# Side-chain edits in a minibinder against a Lentinula ubiquitin-like protease domain protein

The target was the ubiquitin-like protease family profile domain-containing protein from Lentinula, possibly a single domain of it.

Target sequence: MPRIPLIIAQYTNSGHRNGPDHKHWAIVALQSQNTADIFELVGNSDTFTYIPRKVTRFSESQRLCGGYIVGTIDLSQVQWLYETLRQVPIHRFHESWDCQSWVLDALLYLRELTQGVVTENIGRAHIQAEMSNEYHRWQYGGQIIQERLFPSDSD

Starting 65-residue minibinder: NSFMEEIYDLFDEQDLEEQEGFLERLAGAIEALLAQGIISPEQFEKLMAQLQELIDEHEEERRKQ

Co-folded model of the target and the binder:
Amino acid sequence: MPRIPLIIAQYTNSGHRNGPDHKHWAIVALQSQNTADIFELVGNSDTFTYIPRKVTRFSESQRLCGGYIVGTIDLSQVQWLYETLRQVPIHRFHESWDCQSWVLDALLYLRELTQGVVTENIGRAHIQAEMSNEYHRWQYGGQIIQERLFPSDSD
Amino acid sequence: NSFMEEIYDLFDEQDLEEQEGFLERLAGAIEALLAQGIISPEQFEKLMAQLQELIDEHEEERRKQ
């Protein structure tokens, strides 16, 4: 049974490499550089909605600007994530709760629910420090996380 | 910052088969927003009309395959 990386992906709002703002986070199960299942909130504080999806062009995102490995999952368990992460509560109209908060709550939920999936440090300060390093790497043209995880998929 | 602008970006990242599942989940999510009282019936009708435009675009692209 193949195990695949489970990561937090970071996205900039503008797609520009200069002048970052508040970043968007998603949970991503990566089968390859380009085939991924993405689990995230869409919307604003009044309309936050969980809309997971599968994509085949993950590396083509102009806004993807980093990632942090939180563990691994069996490929056979990825479909289970779709329904499981729907159970994570969504808080609306709360100024200090957003898409990043949902990701952290979801990872805590997964860690309590099952063993061997979320194995890395998921403290907010730690993830923010890692994402800052990842953003700097992206700004200077460095390899982004899926290229490092799947180097054989590159030309 | 528009909800539908974000949805259009996500939709474009997916192939035709993935888009079909995405549209179904989106319809369910909008219905849930109404049922939970998060959006008004007027907002619901506007969102469903925008969703129908995406469904029509998807069906048109599928016919070209």

All structures and the effects of every edit were inferred from computational predictions, not measured.

1. With F3→P engineered into the starting design, the target was predicted to find it a far looser partner. In the binder's first helix, F3 had rested against target V42 and G43, and the proline variant could not be placed reliably. Proline removes the aromatic ring and constrains the backbone, and either could have mattered. The starting design remained the current lead.

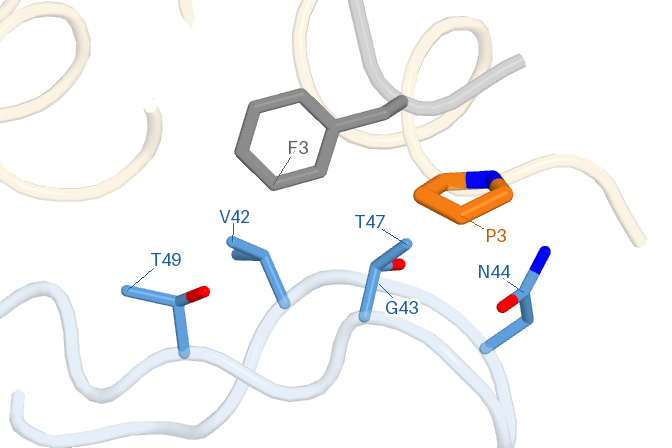
F3→P beside target V42 and G43, with the old side chain gray, the new one orange and target residues blue. The close-ups each come from a single predicted structure, whose polar contacts are dashed; the text counts only contacts that most of the models share.

2. I38→M was a predicted loss for binding and was dropped. From a binder loop, I38 had leaned on target R92, whereas methionine left the docking uncertain. A compact, branched side chain may suit the arginine's aliphatic stem better than a long, flexible one.

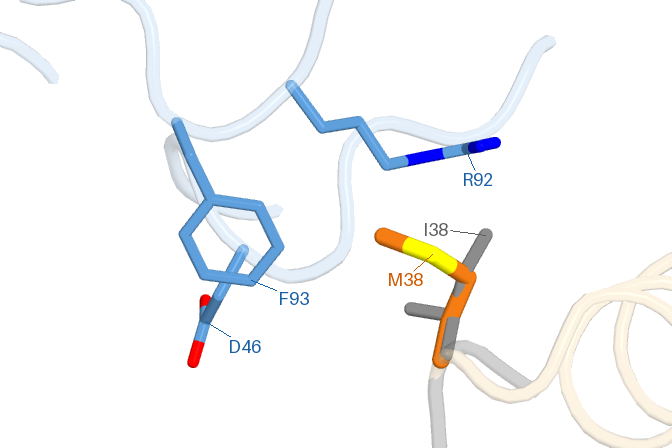
I38→M with target D46, R92 and F93.

3. With E6→Q in place, modelled binding was much stronger than for the current lead. Glutamine kept the glutamate's contact with target V42 and its hydrogen bond to the G43 backbone, and added packing against G43. Elsewhere, binder E13 gained a hydrogen bond to target S61, while binder Q36 lost one to target R92. A neutral amide probably sits more comfortably than a carboxylate against this uncharged stretch of loop. The edit was carried forward.

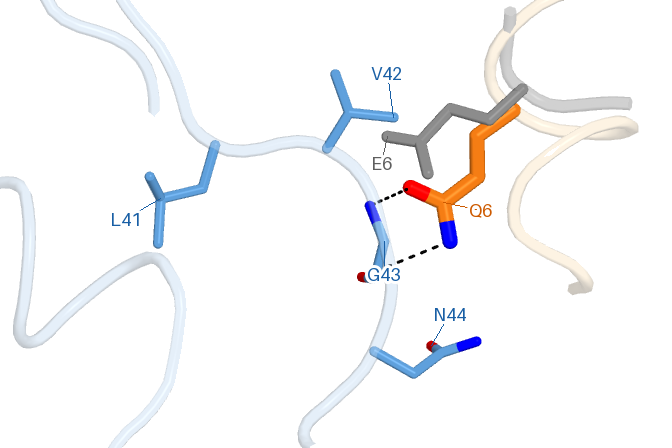
E6→Q with target L41, V42, G43 and N44.

4. The takeaway for R25→A + L33→Y was that predicted binding deteriorated sharply, so neither edit was kept. In the binder's second helix, R25 had hydrogen-bonded to the backbone of target P52, while L33 only grazed target T47, F48, T49 and R92. No dependable arrangement emerged for the variant. Alanine cannot make that bond and tyrosine might crowd its neighbors, but this step did not separate the two effects.

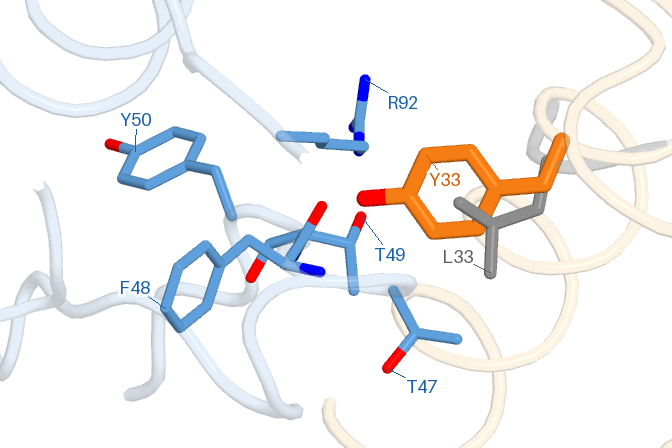
L33→Y, laid onto the earlier design's pose, near target T47, F48, T49 and R92.

5. The calculations indicated that Q6→S + L10→A strongly disfavored complex formation, and the pair was set aside. Serine lost the hydrogen bond to target G43 and only brushed V42, while alanine still touched target R53. Binder N1 also lost its backbone hydrogen bond to target N44. Serine may be too short to reach the loop, although the smaller side chain at position 10 could share the blame.

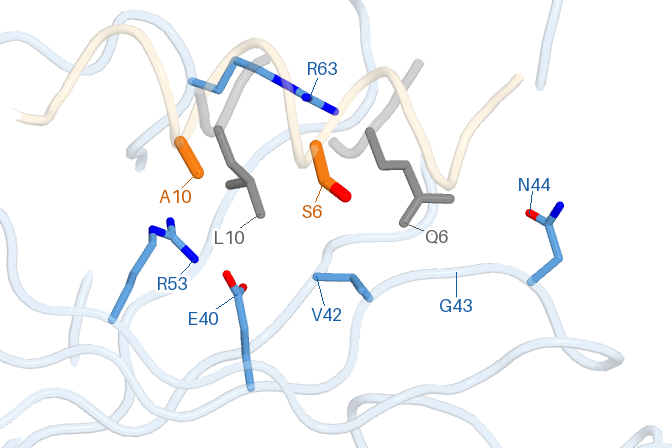
Q6→S + L10→A with target V42, G43, R53 and R63.

6. Built into the current lead, S2→L + Q6→Y was expected to make it a much looser partner. Tyrosine gave up target V42 and G43 for hydrogen bonds to target H24 and E40. Binder S2 had scarcely reached target N44, and leucine found no lasting contact. Losing the glutamine's hold on the loop is a plausible cause, though it was not tested alone. Both edits were discarded.

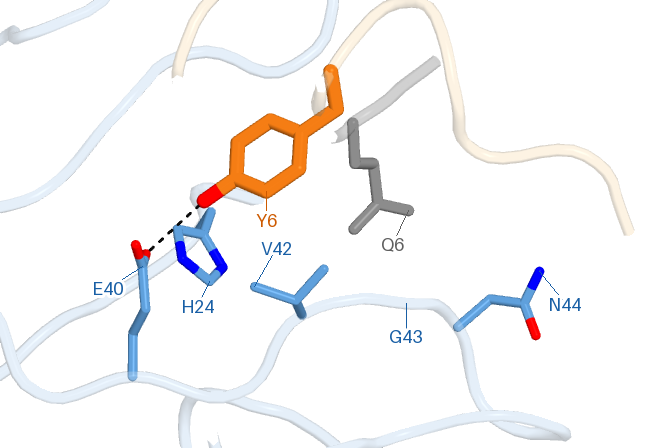
Q6→Y with target H24, E40, V42 and G43.

7. D15→T was a computed gain for binding and joined the current lead. This binder loop residue exchanged a hydrogen bond to target T56 for packing against target R57, and binder D9 settled against target R63. However, binder D12 and E13 lost backbone hydrogen bonds to R57, and E13 lost its salt bridge to target R53. With so mixed an exchange, the contacts did not fully explain the gain.

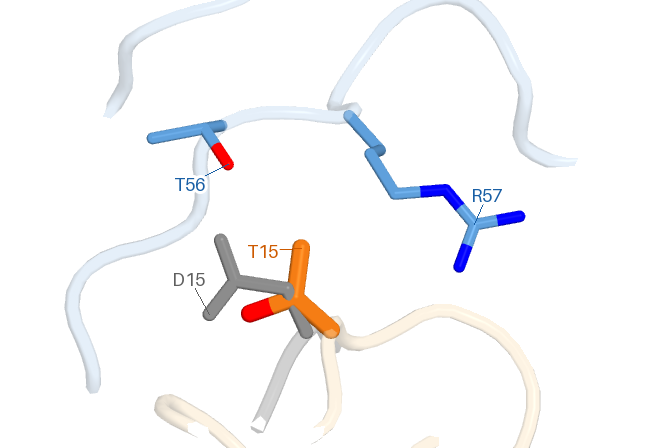
D15→T with target T56 and R57.

8. With F22→E in place, predicted binding was far weaker than for the current lead, which kept its phenylalanine. From the second helix, the ring had covered both I51 and R53 of the target, whereas glutamate reached only R53. An acid beside arginine can look attractive, but this site appeared to need a broad nonpolar surface across both residues.

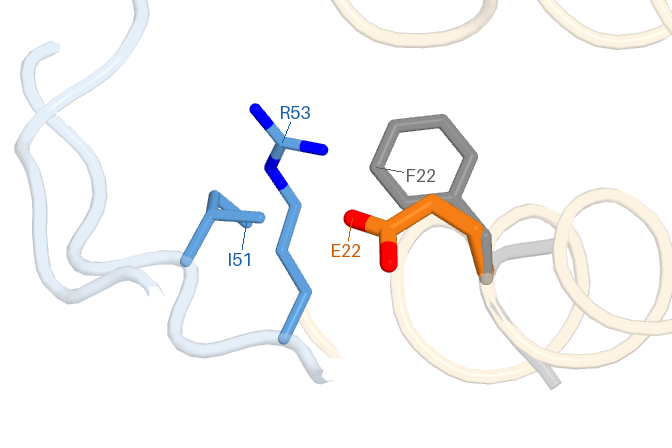
F22→E with target I51 and R53.

9. For E18→W, the upshot was a steep decline in modelled binding, and the edit was rejected. Binder E18, also in the second helix, had lain against target V55 and hydrogen-bonded to both the backbone and side chain of target T56. The tryptophan variant had no reliable placement, presumably because a bulky indole could not reproduce those paired bonds.

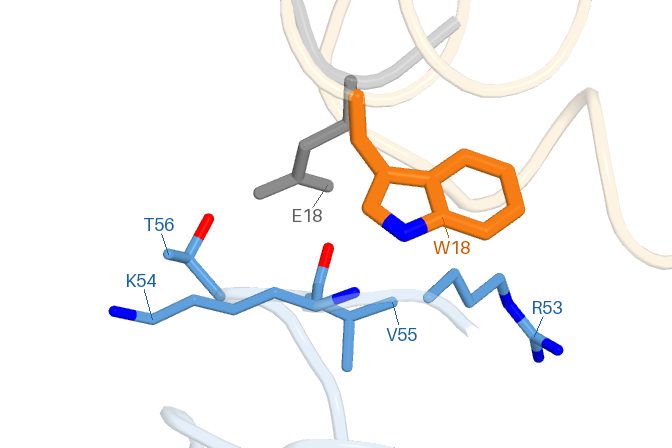
E18→W, laid onto the earlier design's pose, near target K54, V55 and T56.

10. By calculation, L10→E heavily disfavored the complex, so leucine stayed. L10 had pressed against target R53 from the first helix, while glutamate hydrogen-bonded to target S61 instead. Binder Q6 also lost its packing on target V42 and G43 and its bond to the G43 backbone. The new charge may have shifted the helix away from that loop.

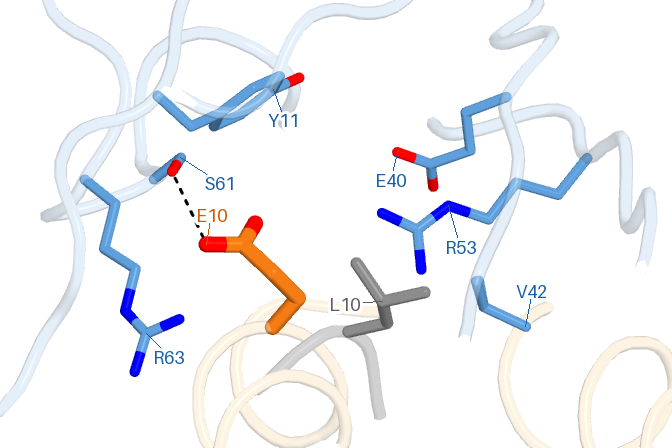
L10→E with target V42, R53, S61 and R63.

11. Given D9→P + L33→I, the target was predicted to find the binder an essentially unchanged partner. Proline preserved the aspartate's contact with target R63, and isoleucine packed against target T47, which leucine had only skimmed. Binder Q43 gained a hydrogen bond to target D46, but binder Q6 slipped off target V42. These changes may have cancelled or simply mattered little, and neither edit was adopted.

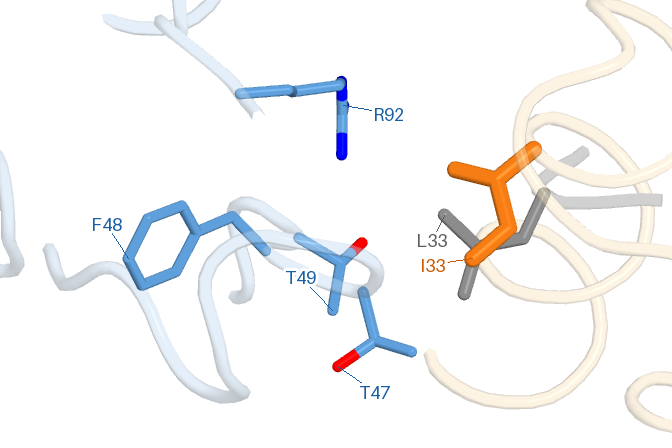
L33→I with target T47, F48, T49 and R92.

12. E18→R was a large predicted loss for binding and went no further. In place of the glutamate's defined hold on target V55 and T56, there was no convincing docked structure. Arginine donates hydrogen bonds where glutamate accepts them, and its charge is probably unwelcome near target K54 and R57.

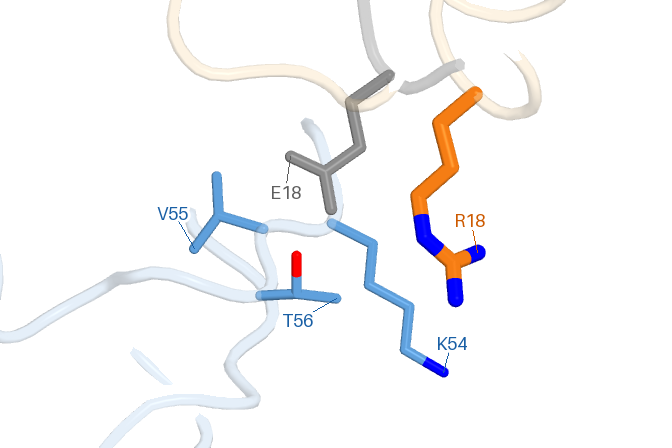
E18→R with target K54, V55 and T56.

13. With Y8→R + R25→Q in place, computed binding was stronger than for the current lead, and both edits were carried forward. Glutamine retained the hydrogen bond to the target P52 backbone and added packing against target I51. Binder position 8 made no persistent target contact before or after. The visible change was therefore at position 25, but neither edit was tested alone, so the credit belongs to the pair.

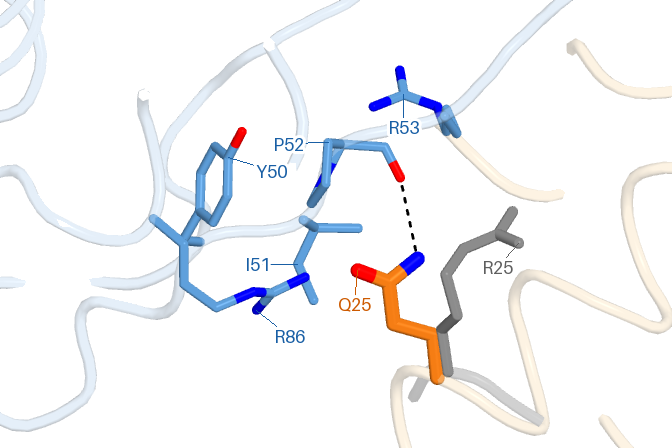
R25→Q with target I51, P52 and R53.

14. The result for T15→A was that predicted binding held steady, and threonine was retained. Alanine gave up the packing against target R57 and made only glancing contact with it and T56. That packing evidently counted for little in this background.

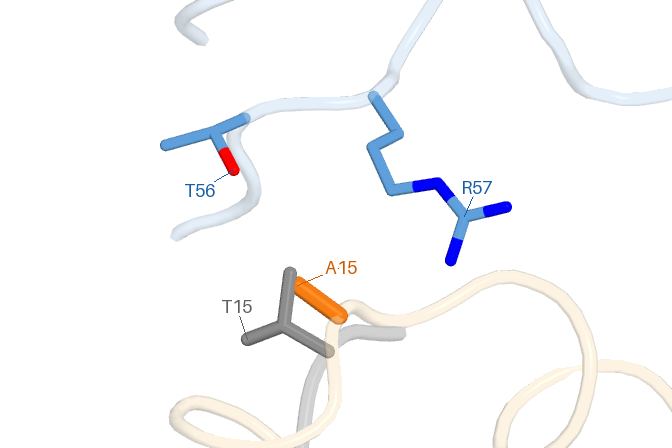
T15→A with target T56 and R57.

15. The calculations found T15→D roughly neutral toward complex formation, leaving the current lead unchanged. Restoring the starting aspartate replaced the packing on target R57 with a light touch on T56 and R57. Threonine's advantage in step 7 did not reappear, so it may have depended on the surrounding sequence, which had since changed at binder positions 8 and 25.

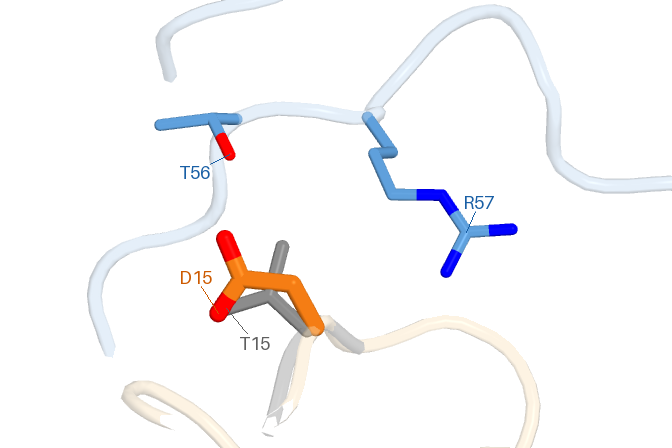
T15→D with target T56 and R57.

16. A binder carrying D9→N was expected to be much the same partner for the target, and the edit was not taken up. Asparagine lay against target R63 as aspartate had, and binder N1 picked up a hydrogen bond to target N13. The negative charge at position 9 seemed dispensable despite the neighboring arginine.

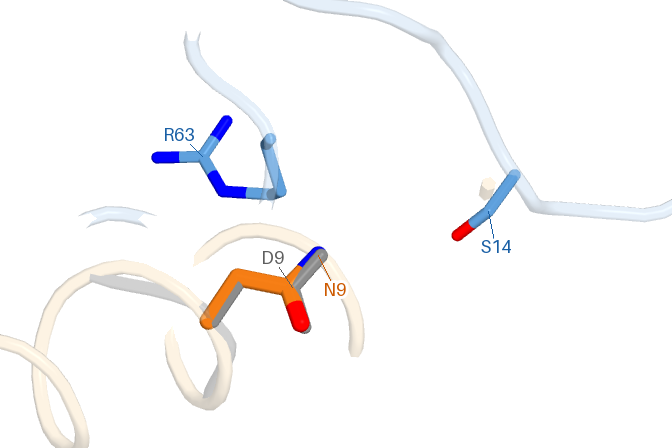
D9→N with target S14 and R63.

17. I7→V was binding-neutral in the prediction, and isoleucine stayed. The shorter valine hardly reached target V42, where isoleucine had packed, and binder Q6 lost its V42 contact too. As in step 11, some loosening around V42 seemed tolerable while the hydrogen bond to target G43 survived.

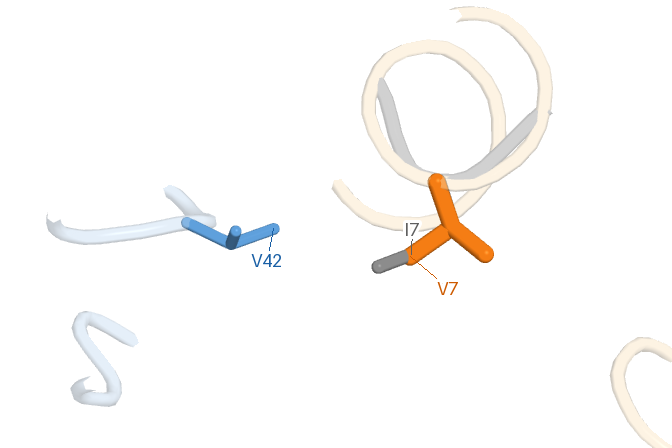
I7→V with target V42.

18. With E18→H in place, modelled binding was much weaker than for the current lead, so glutamate was kept. Histidine merely grazed target K54 and T56, losing the packing on V55 and both hydrogen bonds to T56. Binder F3, D9 and E13 each shed a contact as well. Together with tryptophan and arginine, this suggested that the site depends on glutamate's reach and its ability to accept hydrogen bonds.

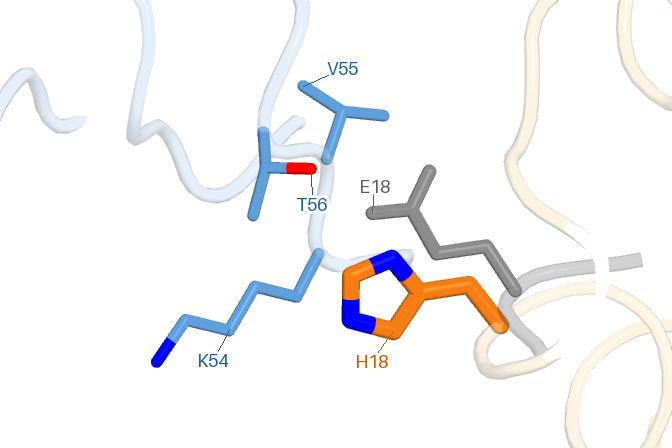
E18→H with target K54, V55 and T56.

The best design overall came from step 13 and carried E6→Q + Y8→R + D15→T + R25→Q. It ranked far above the start in predicted binding, and its interface was modelled with confidence.

Final sequence: NSFMEQIRDLFDEQTLEEQEGFLEQLAGAIEALLAQGIISPEQFEKLMAQLQELIDEHEEERRKQ

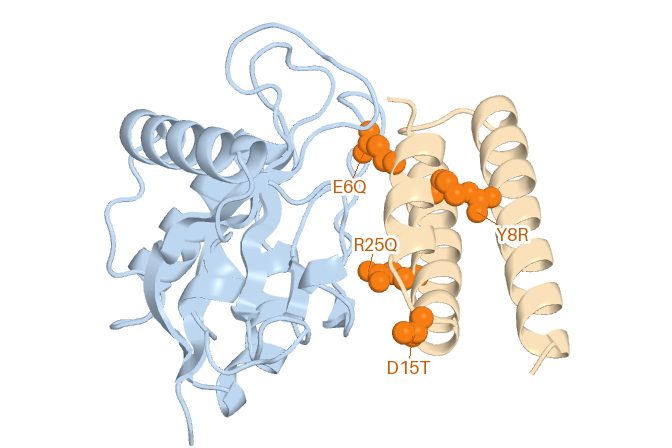
The whole final complex, with the target pale blue, the binder pale orange and side chains that differ from the start as orange spheres.

The predictions favor a binder that holds the target's V42–G43 loop with one helix and its I51–T56 stretch with another. On the first helix, they favor phenylalanine at 3, a neutral amide at 6 long enough to bond to the target G43 backbone, and a nonpolar residue such as leucine at 10 against target R53. On the second, they favor glutamate at 18 for the paired bonds to target T56, and an aromatic ring at 22 across target I51 and R53. Glutamine at 25, bonded to the target P52 backbone, did well alongside arginine at 8, and isoleucine at 38 was preferred to methionine against target R92.

Binder positions 7, 9 and 15 appear more forgiving. The predictions argue against proline at 3, glutamate at 6, 10 or 22, and aromatic or basic replacements at 18. Serine or tyrosine at 6 also looks risky, although each was tried only with a second edit. Even beside the target's R53, nonpolar packing was favored over adding an opposite charge.